Researcher: The target is a DUF1493 family protein from Marixanthomonas spongiae: MNMKRDTIFKKIRELIIRERWEYDFVIKESTSLQDDLKIYGDDATDFLTKFCEEFNCKPKDFKFDDYFAPEPSWTDLFRKKKKYKSFTVLDLIKAAEKGTLT

The starting design is a 92-residue minibinder: MKELEELKEEVIKASPNEKHFYLAVLGALIKQLSRQYAQKGEKEKVEELLKLSEKIQKSLLEHFGNSPEINYIFGQVFEHLGKMMIEAEKNN

Modelled complex:
């Protein structure tokens, strides 16, 4: 798919709002999926599946657990915080341009 | 079911930064309880949980106003509860 980056960004923003909700801040390339959009756990799995389908993007050794917390449980209220790598809208843009999610 | 009311209060008390986490935990607990009831064929308890979930959503919307975030989480909860009603009937 020979889309320009601006078109990819616009389509990603539309996908986010369609799958989630309309956020009260502007979604930028630097926007974090987990920290800003609150996409983690099963939501992250579902979102990335839809993203890969829409952009013909294939996961390739994607380290999901490095970026996204698991689906929360009530026992997580007592657990020590774990730090996750940041995964941003820019990372989605790059994945769409490459055709692979790494 | 007492934990659900406690978690609702935690959502209300939470800072804006923590609100989604407590809301997600609340949704997760509802789903977990519904799975346990459905596996035992206890469809009346799944229905009771559905009614309680509706009351909790209403209470949260009354407190926060119209919230796409709350509606998103409870939309997922109600979809799951519908599946658990079917499962409970199958196991009854």
């Amino acid at each position: 798919m020979n889309m320009k980056r601006d078109t990819i960004f616009k389509k990603i923003r539309e996908l986010i709002i369609r799958e989630r909700w309309e956020y009260d801040f502007v979604i930028k390339e630097s926007t974090s999926l987990q920290d800003d959009l609150k996409i983690y756990g099963d939501d992250a799995t579902d979102f990335l599946t839809k993203f890969c389908e829409e952009f013909n993007c294939k996961p390739k050794d994607f380290k999901f657990d490095d970026y996204f917390a698991p689906e929360p449980s009530w026992t997580d209220l007592f657990r020590k915080k774990k730090k996750y790598k940041s995964f941003t809208v820019l990372d989605l843009i790059k994945a769409a341009e490459k055709g692979t999610l790494t | 079911m007492k934990e659900l009311e406690e978690l609702k209060e935690e959502v209300i008390k939470a800072s804006p930064n923590e609100k989604h986490f407590y809301l997600a935990v609340l949704g997760a607990l509802i789903k977990q309880l519904s799975r346990q009831y459905a596996q035992k064929g206890e469809k009346e308890k799944v229905e009771e949980l559905l009614k309680l979930s509706e009351k909790i959503q209403k209470s949260l919307l009354e407190h926060f106003g119209n919230s796409p975030e709350i509606n998103y989480i409870f939309g997922q909860v109600f979809e799951h509860l519908g599946k658990m009603m079917i499962e409970a009937e199958k196991n009854n």

Where do they meet?

Modeller: The structures and outcomes here are all computed predictions, not measurements. On binder helix 2, H20 lies against target K38 and Y40, while F21, Y22, V25 and L29 cover a hydrophobic target loop carrying W74 and L77. On helix 4, P68 and E69 touch target W21, Y72 hydrogen-bonds to target R20 and D43, and Q76 also bonds to D43. Each variant is compared with the template, the best design so far.

Researcher: Binder L29 rests on target W74. What does L29R do?

Modeller: It is predicted to bind far worse, with no reliable placement on the target. A long, charged side chain may be hard to accommodate beside this hydrophobic loop.

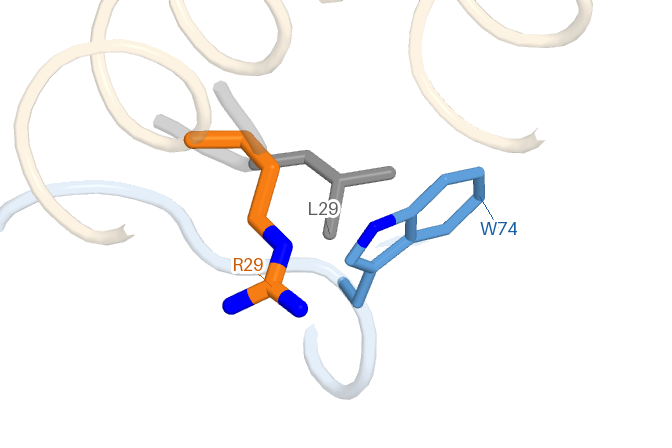
L29R beside target W74, with the old side chain gray, the new one orange and target residues blue. Here and below, any dashes link polar atoms that lie close in one sampled model; the text follows the consensus of the predictions, so the two can differ.

Researcher: What about N17M, F21L and P68I together? Loop residue N17 grazes target K38, F21 touches target L77, and P68 meets target W21.

Modeller: The variant comes out far behind in the prediction. Its binding position is uncertain, and no single change can be blamed from this result.

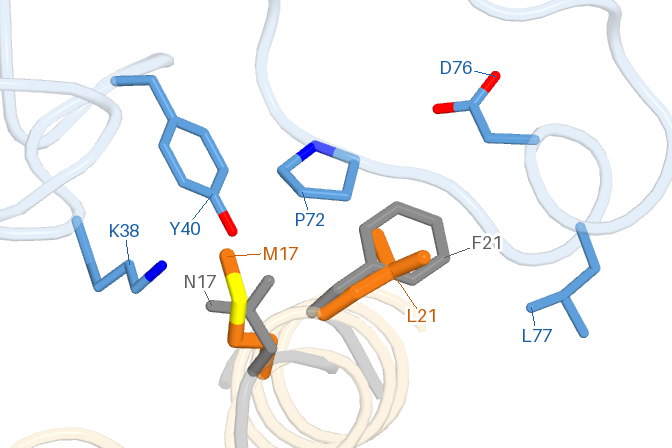
F21L and N17M, overlaid on the template's pose, near target K38, Y40 and L77.

Researcher: E10, on binder helix 1, has no lasting target contact. How does E10M fare?

Modeller: It scores above the starting design and becomes the template. M10 reaches target L77, and binder H20 gains contact with target W21. Methionine probably extends the nonpolar surface facing the loop, as glutamate cannot.

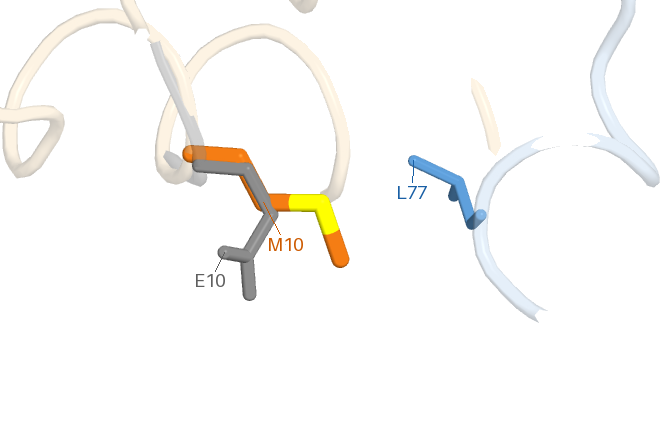
E10M with target L77.

Researcher: And P68I alone, where the proline sits against target W21?

Modeller: The modelled interaction gets much weaker, and no dependable complex emerges. Proline often suits the start of a helix, and branched isoleucine may disturb how helix 4 meets W21.

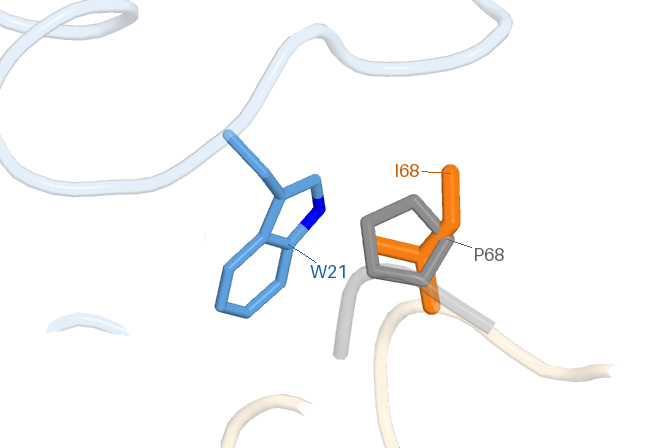
P68I with target W21.

Researcher: Binder F21 now touches target D76 and L77. What happens with F21D?

Modeller: It comes out ahead in the prediction and is kept. D21 trades those contacts for a hydrogen bond to target Y40, suggesting that this position can use a polar partner beside the hydrophobic patch.

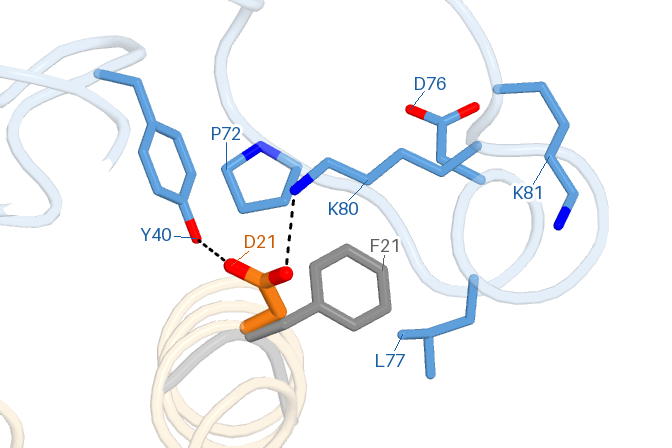
F21D among target Y40, D76, L77 and K81.

Researcher: Next is N17Q with A24K. N17 brushes target K38, and A24, on helix 2, only just reaches target Y40 and P72.

Modeller: This variant is predicted to bind better, so both changes carry forward. K24 lies along Y40 and P72 and forms salt bridges with target D43 and E71, while Q17 merely grazes target K81. Binder M10 adds target W74 and F78, though binder Q76 loses its bond to D43. Lysine's nonpolar stem and positive tip seem the likelier cause, but the changes are not separated.

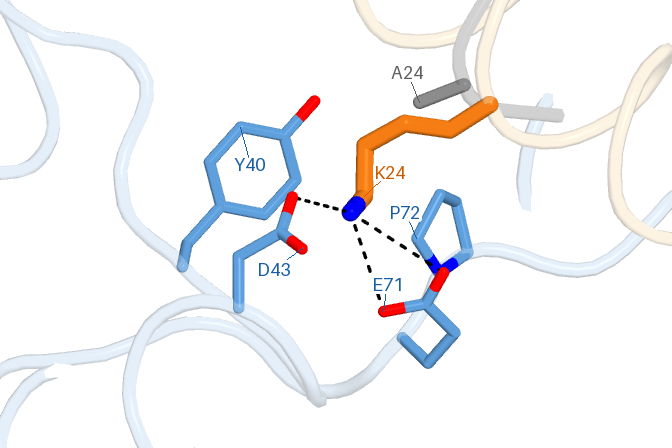
A24K with target Y40, D43, E71 and P72.

Researcher: What of E3F, E18V and M85L, on helices 1, 2 and 4? None of the old residues consistently touches the target.

Modeller: Together they score below the template. F3 reaches target W74, V18 and L85 stay uninvolved, and binder M10 loses target F78. The aromatic ring may shift helix 1, but the contacts do not settle the cause.

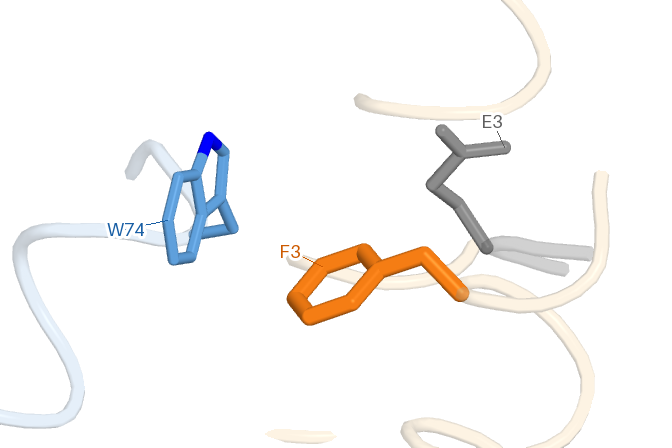
E3F with target W74.

Researcher: How about K24E with V25A? K24 pairs with target D43 and E71, and V25 nestles among target P72, S73, W74 and L77.

Modeller: Predicted binding is far worse. E24 still touches P72 but puts negative charge beside both acids, while A25 keeps only S73 and L77. Repulsion and lost hydrophobic contact probably both contribute, even though binder Q76 regains its bond to D43.

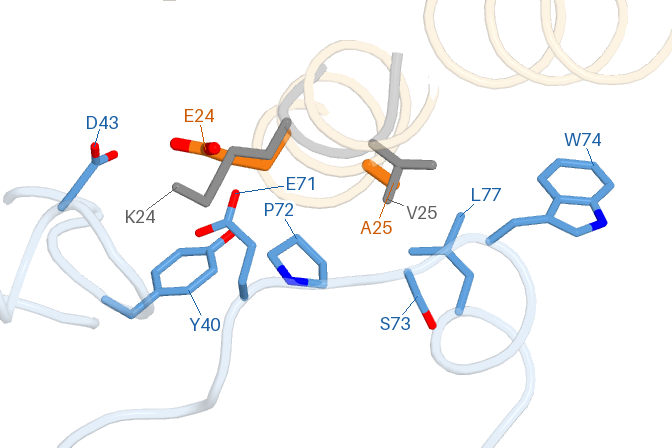
K24E and V25A with target D43, E71, P72, W74 and L77.

Researcher: And L7I with P68Y? L7, on helix 1, touches target W74, and P68 still meets target W21.

Modeller: The pair comes out behind in the prediction. Both contacts survive, Y68 adds target E22, and binder H20 picks up W21, so lost contact is no explanation. Proline's backbone shape may matter, although L7I could share the cost.

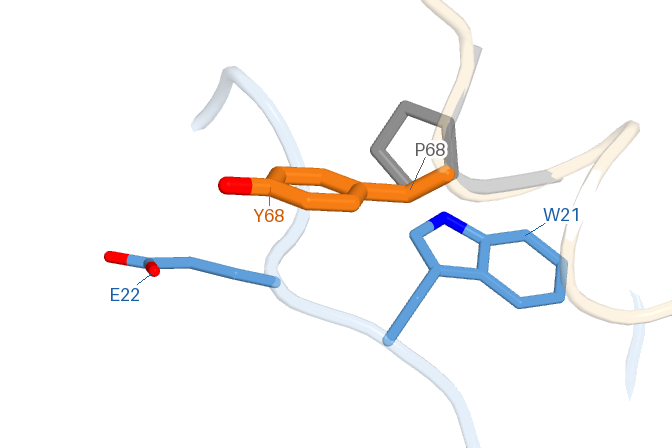
P68Y with target W21 and E22.

Researcher: Q36E, E48K and I86L alter helices 2, 3 and 4, at positions without regular target contact. What follows?

Modeller: The variant scores about level with the template, which stays. The new residues do not engage the target either, which probably explains it.

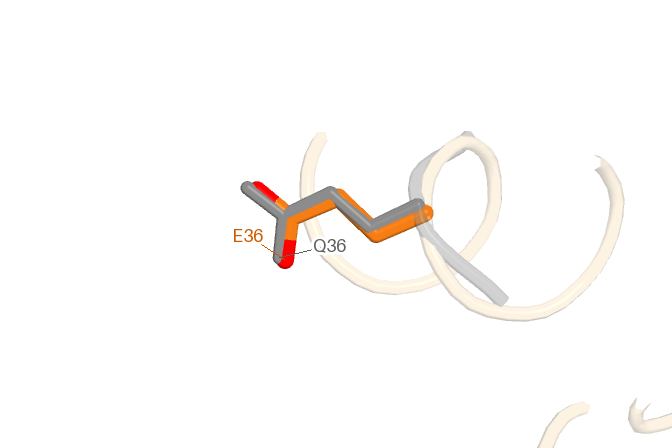
Q36E, with no target residue near enough to draw.

Researcher: Now take D21F, Q36E and Q76K. D21 has a hydrogen bond to target Y40 and a salt bridge to target K81, Q36 is off the interface, and Q76 skims target D43.

Modeller: The modelled interaction gets stronger, making this the template. F21 settles on target P72, K76 grazes target D46, and E36 remains uninvolved. Binder E3 gains target W74, and binder Y72 rests against D43. Meanwhile, binder M10 loses target W74 and F78, and binder V25 loses target S73.

Phenylalanine's earlier loss to aspartate comes before K24 is present, so its value may depend on its neighbours. Alternatively, K76 may suit the acidic target surface. Neither change is isolated.

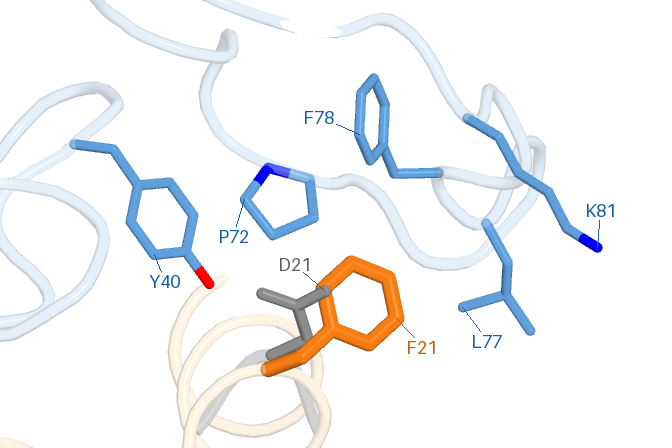
D21F with target Y40, P72, L77 and K81.

Researcher: Binder H20 lies against target K38 and Y40. What does H20I do?

Modeller: Predicted binding is essentially unchanged, and the template keeps histidine. I20 retains only K38, but binder F21 gains target L77 and binder K24 hydrogen-bonds to the Y40 backbone, which may compensate.

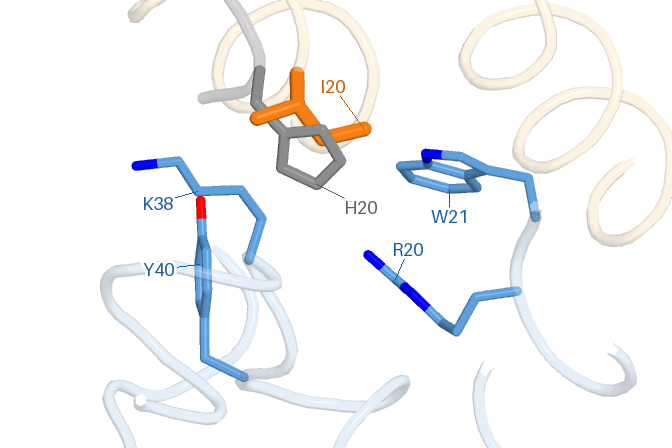
H20I with target R20, W21, K38 and Y40.

Researcher: And V25M with A28R, both on helix 2? V25 contacts target P72, W74 and L77, while A28 lightly touches target E71 and P72.

Modeller: That scores far below the template. M25 swaps L77 for target S73, and R28 meets E71 and hydrogen-bonds to the P72 backbone. Other contacts rearrange, with binder M10 replacing E3 on W74. The larger side chains may crowd the loop, though the contacts alone do not explain so large a drop.

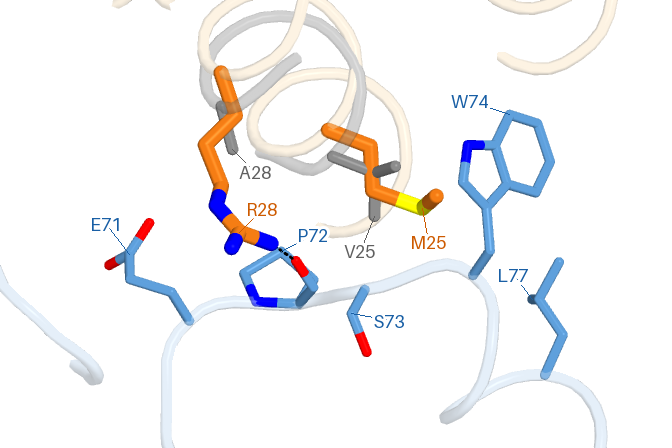
V25M and A28R with target E71, P72, S73, W74 and L77.

Researcher: What about L29N, at the leucine resting on target W74?

Modeller: It comes out about even in the prediction and is not adopted. N29 scarcely reaches W74, while binder F21 gains target L77. Leucine's contact thus looks dispensable here, and arginine's earlier penalty more likely reflects size or charge.

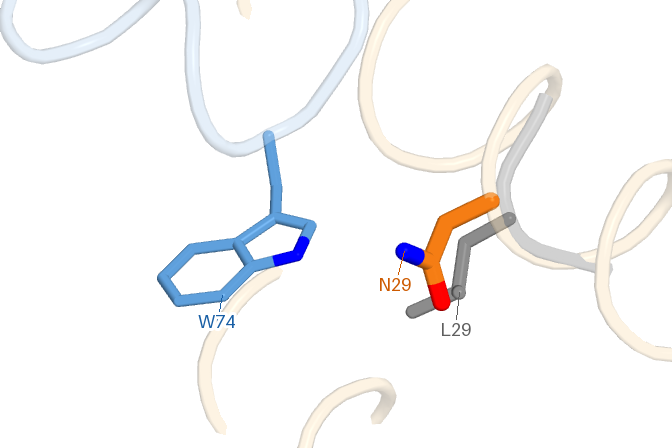
L29N with target W74.

Researcher: How do F21E and E69I fare? F21 sits on target P72, and E69 on target W21.

Modeller: The variant is predicted to bind worse. E21 keeps P72 and adds target L77 and a salt bridge to target K81, and I69 keeps W21, but binder H20 loses target Y40. That loss or E69I might be responsible. Given the aspartate result, negative charge at 21 is not an obvious culprit.

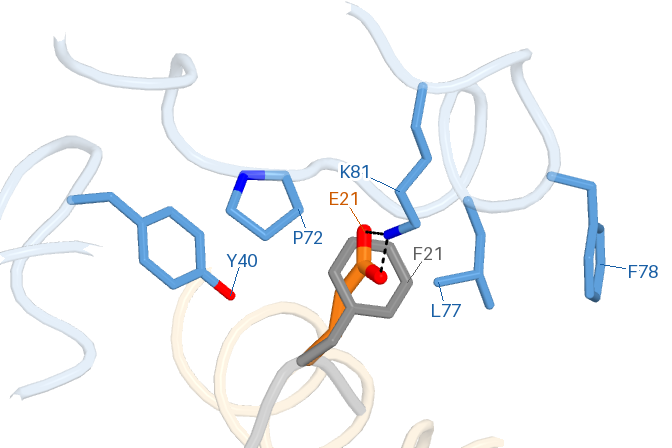
F21E with target Y40, P72, L77 and K81.

Researcher: And L7S, K24L and P68K? L7 touches target W74, K24 bridges target D43 and E71, and P68 meets target W21.

Modeller: The modelled interaction gets weaker. S7 and K68 keep their partners, and L24 still lies on target Y40 and P72 but cannot form salt bridges. Binder V25 loses P72, while binder M10 gains W74. The missing charge pairing is a plausible cause, though the other changes may contribute.

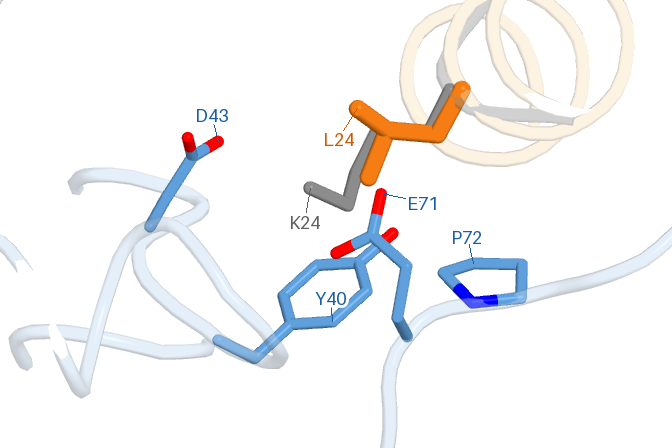
K24L with target Y40, D43, E71 and P72.

Researcher: Which design is best overall?

Modeller: The one carrying E10M, N17Q, A24K, Q36E and Q76K, with F21 restored. It is predicted to bind far better than the start, with a confidently modelled interface: MKELEELKEMVIKASPQEKHFYLKVLGALIKQLSREYAQKGEKEKVEELLKLSEKIQKSLLEHFGNSPEINYIFGKVFEHLGKMMIEAEKNN

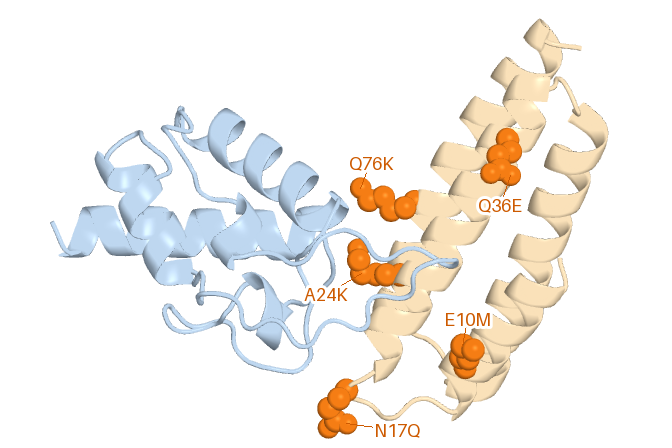
The final complex, with the target pale blue, the binder pale orange and side chains that differ from the start as orange spheres.

Researcher: What does this target want from a binder?

Modeller: The predictions favor a long, positive side chain at binder position 24, lying across target Y40 and P72 to reach D43 and E71. They favor compact residues beside the target loop, V25 and A28, with binder E3, L7 and L29 around target W74. Methionine at 10 helps when introduced, although its contacts do not persist. On helix 4, the favored design keeps P68 and E69 against target W21, and Y72, never varied, hydrogen-bonds to target R20 and D43.

Binder position 21 can be aromatic or aspartate depending on context, 20 tolerates isoleucine, and 29 tolerates asparagine. The predictions argue most directly against arginine at 29 and isoleucine at 68. Combined changes also caution against other replacements for P68, losing the positive charge at 24, shrinking V25, or enlarging 25 and 28 together.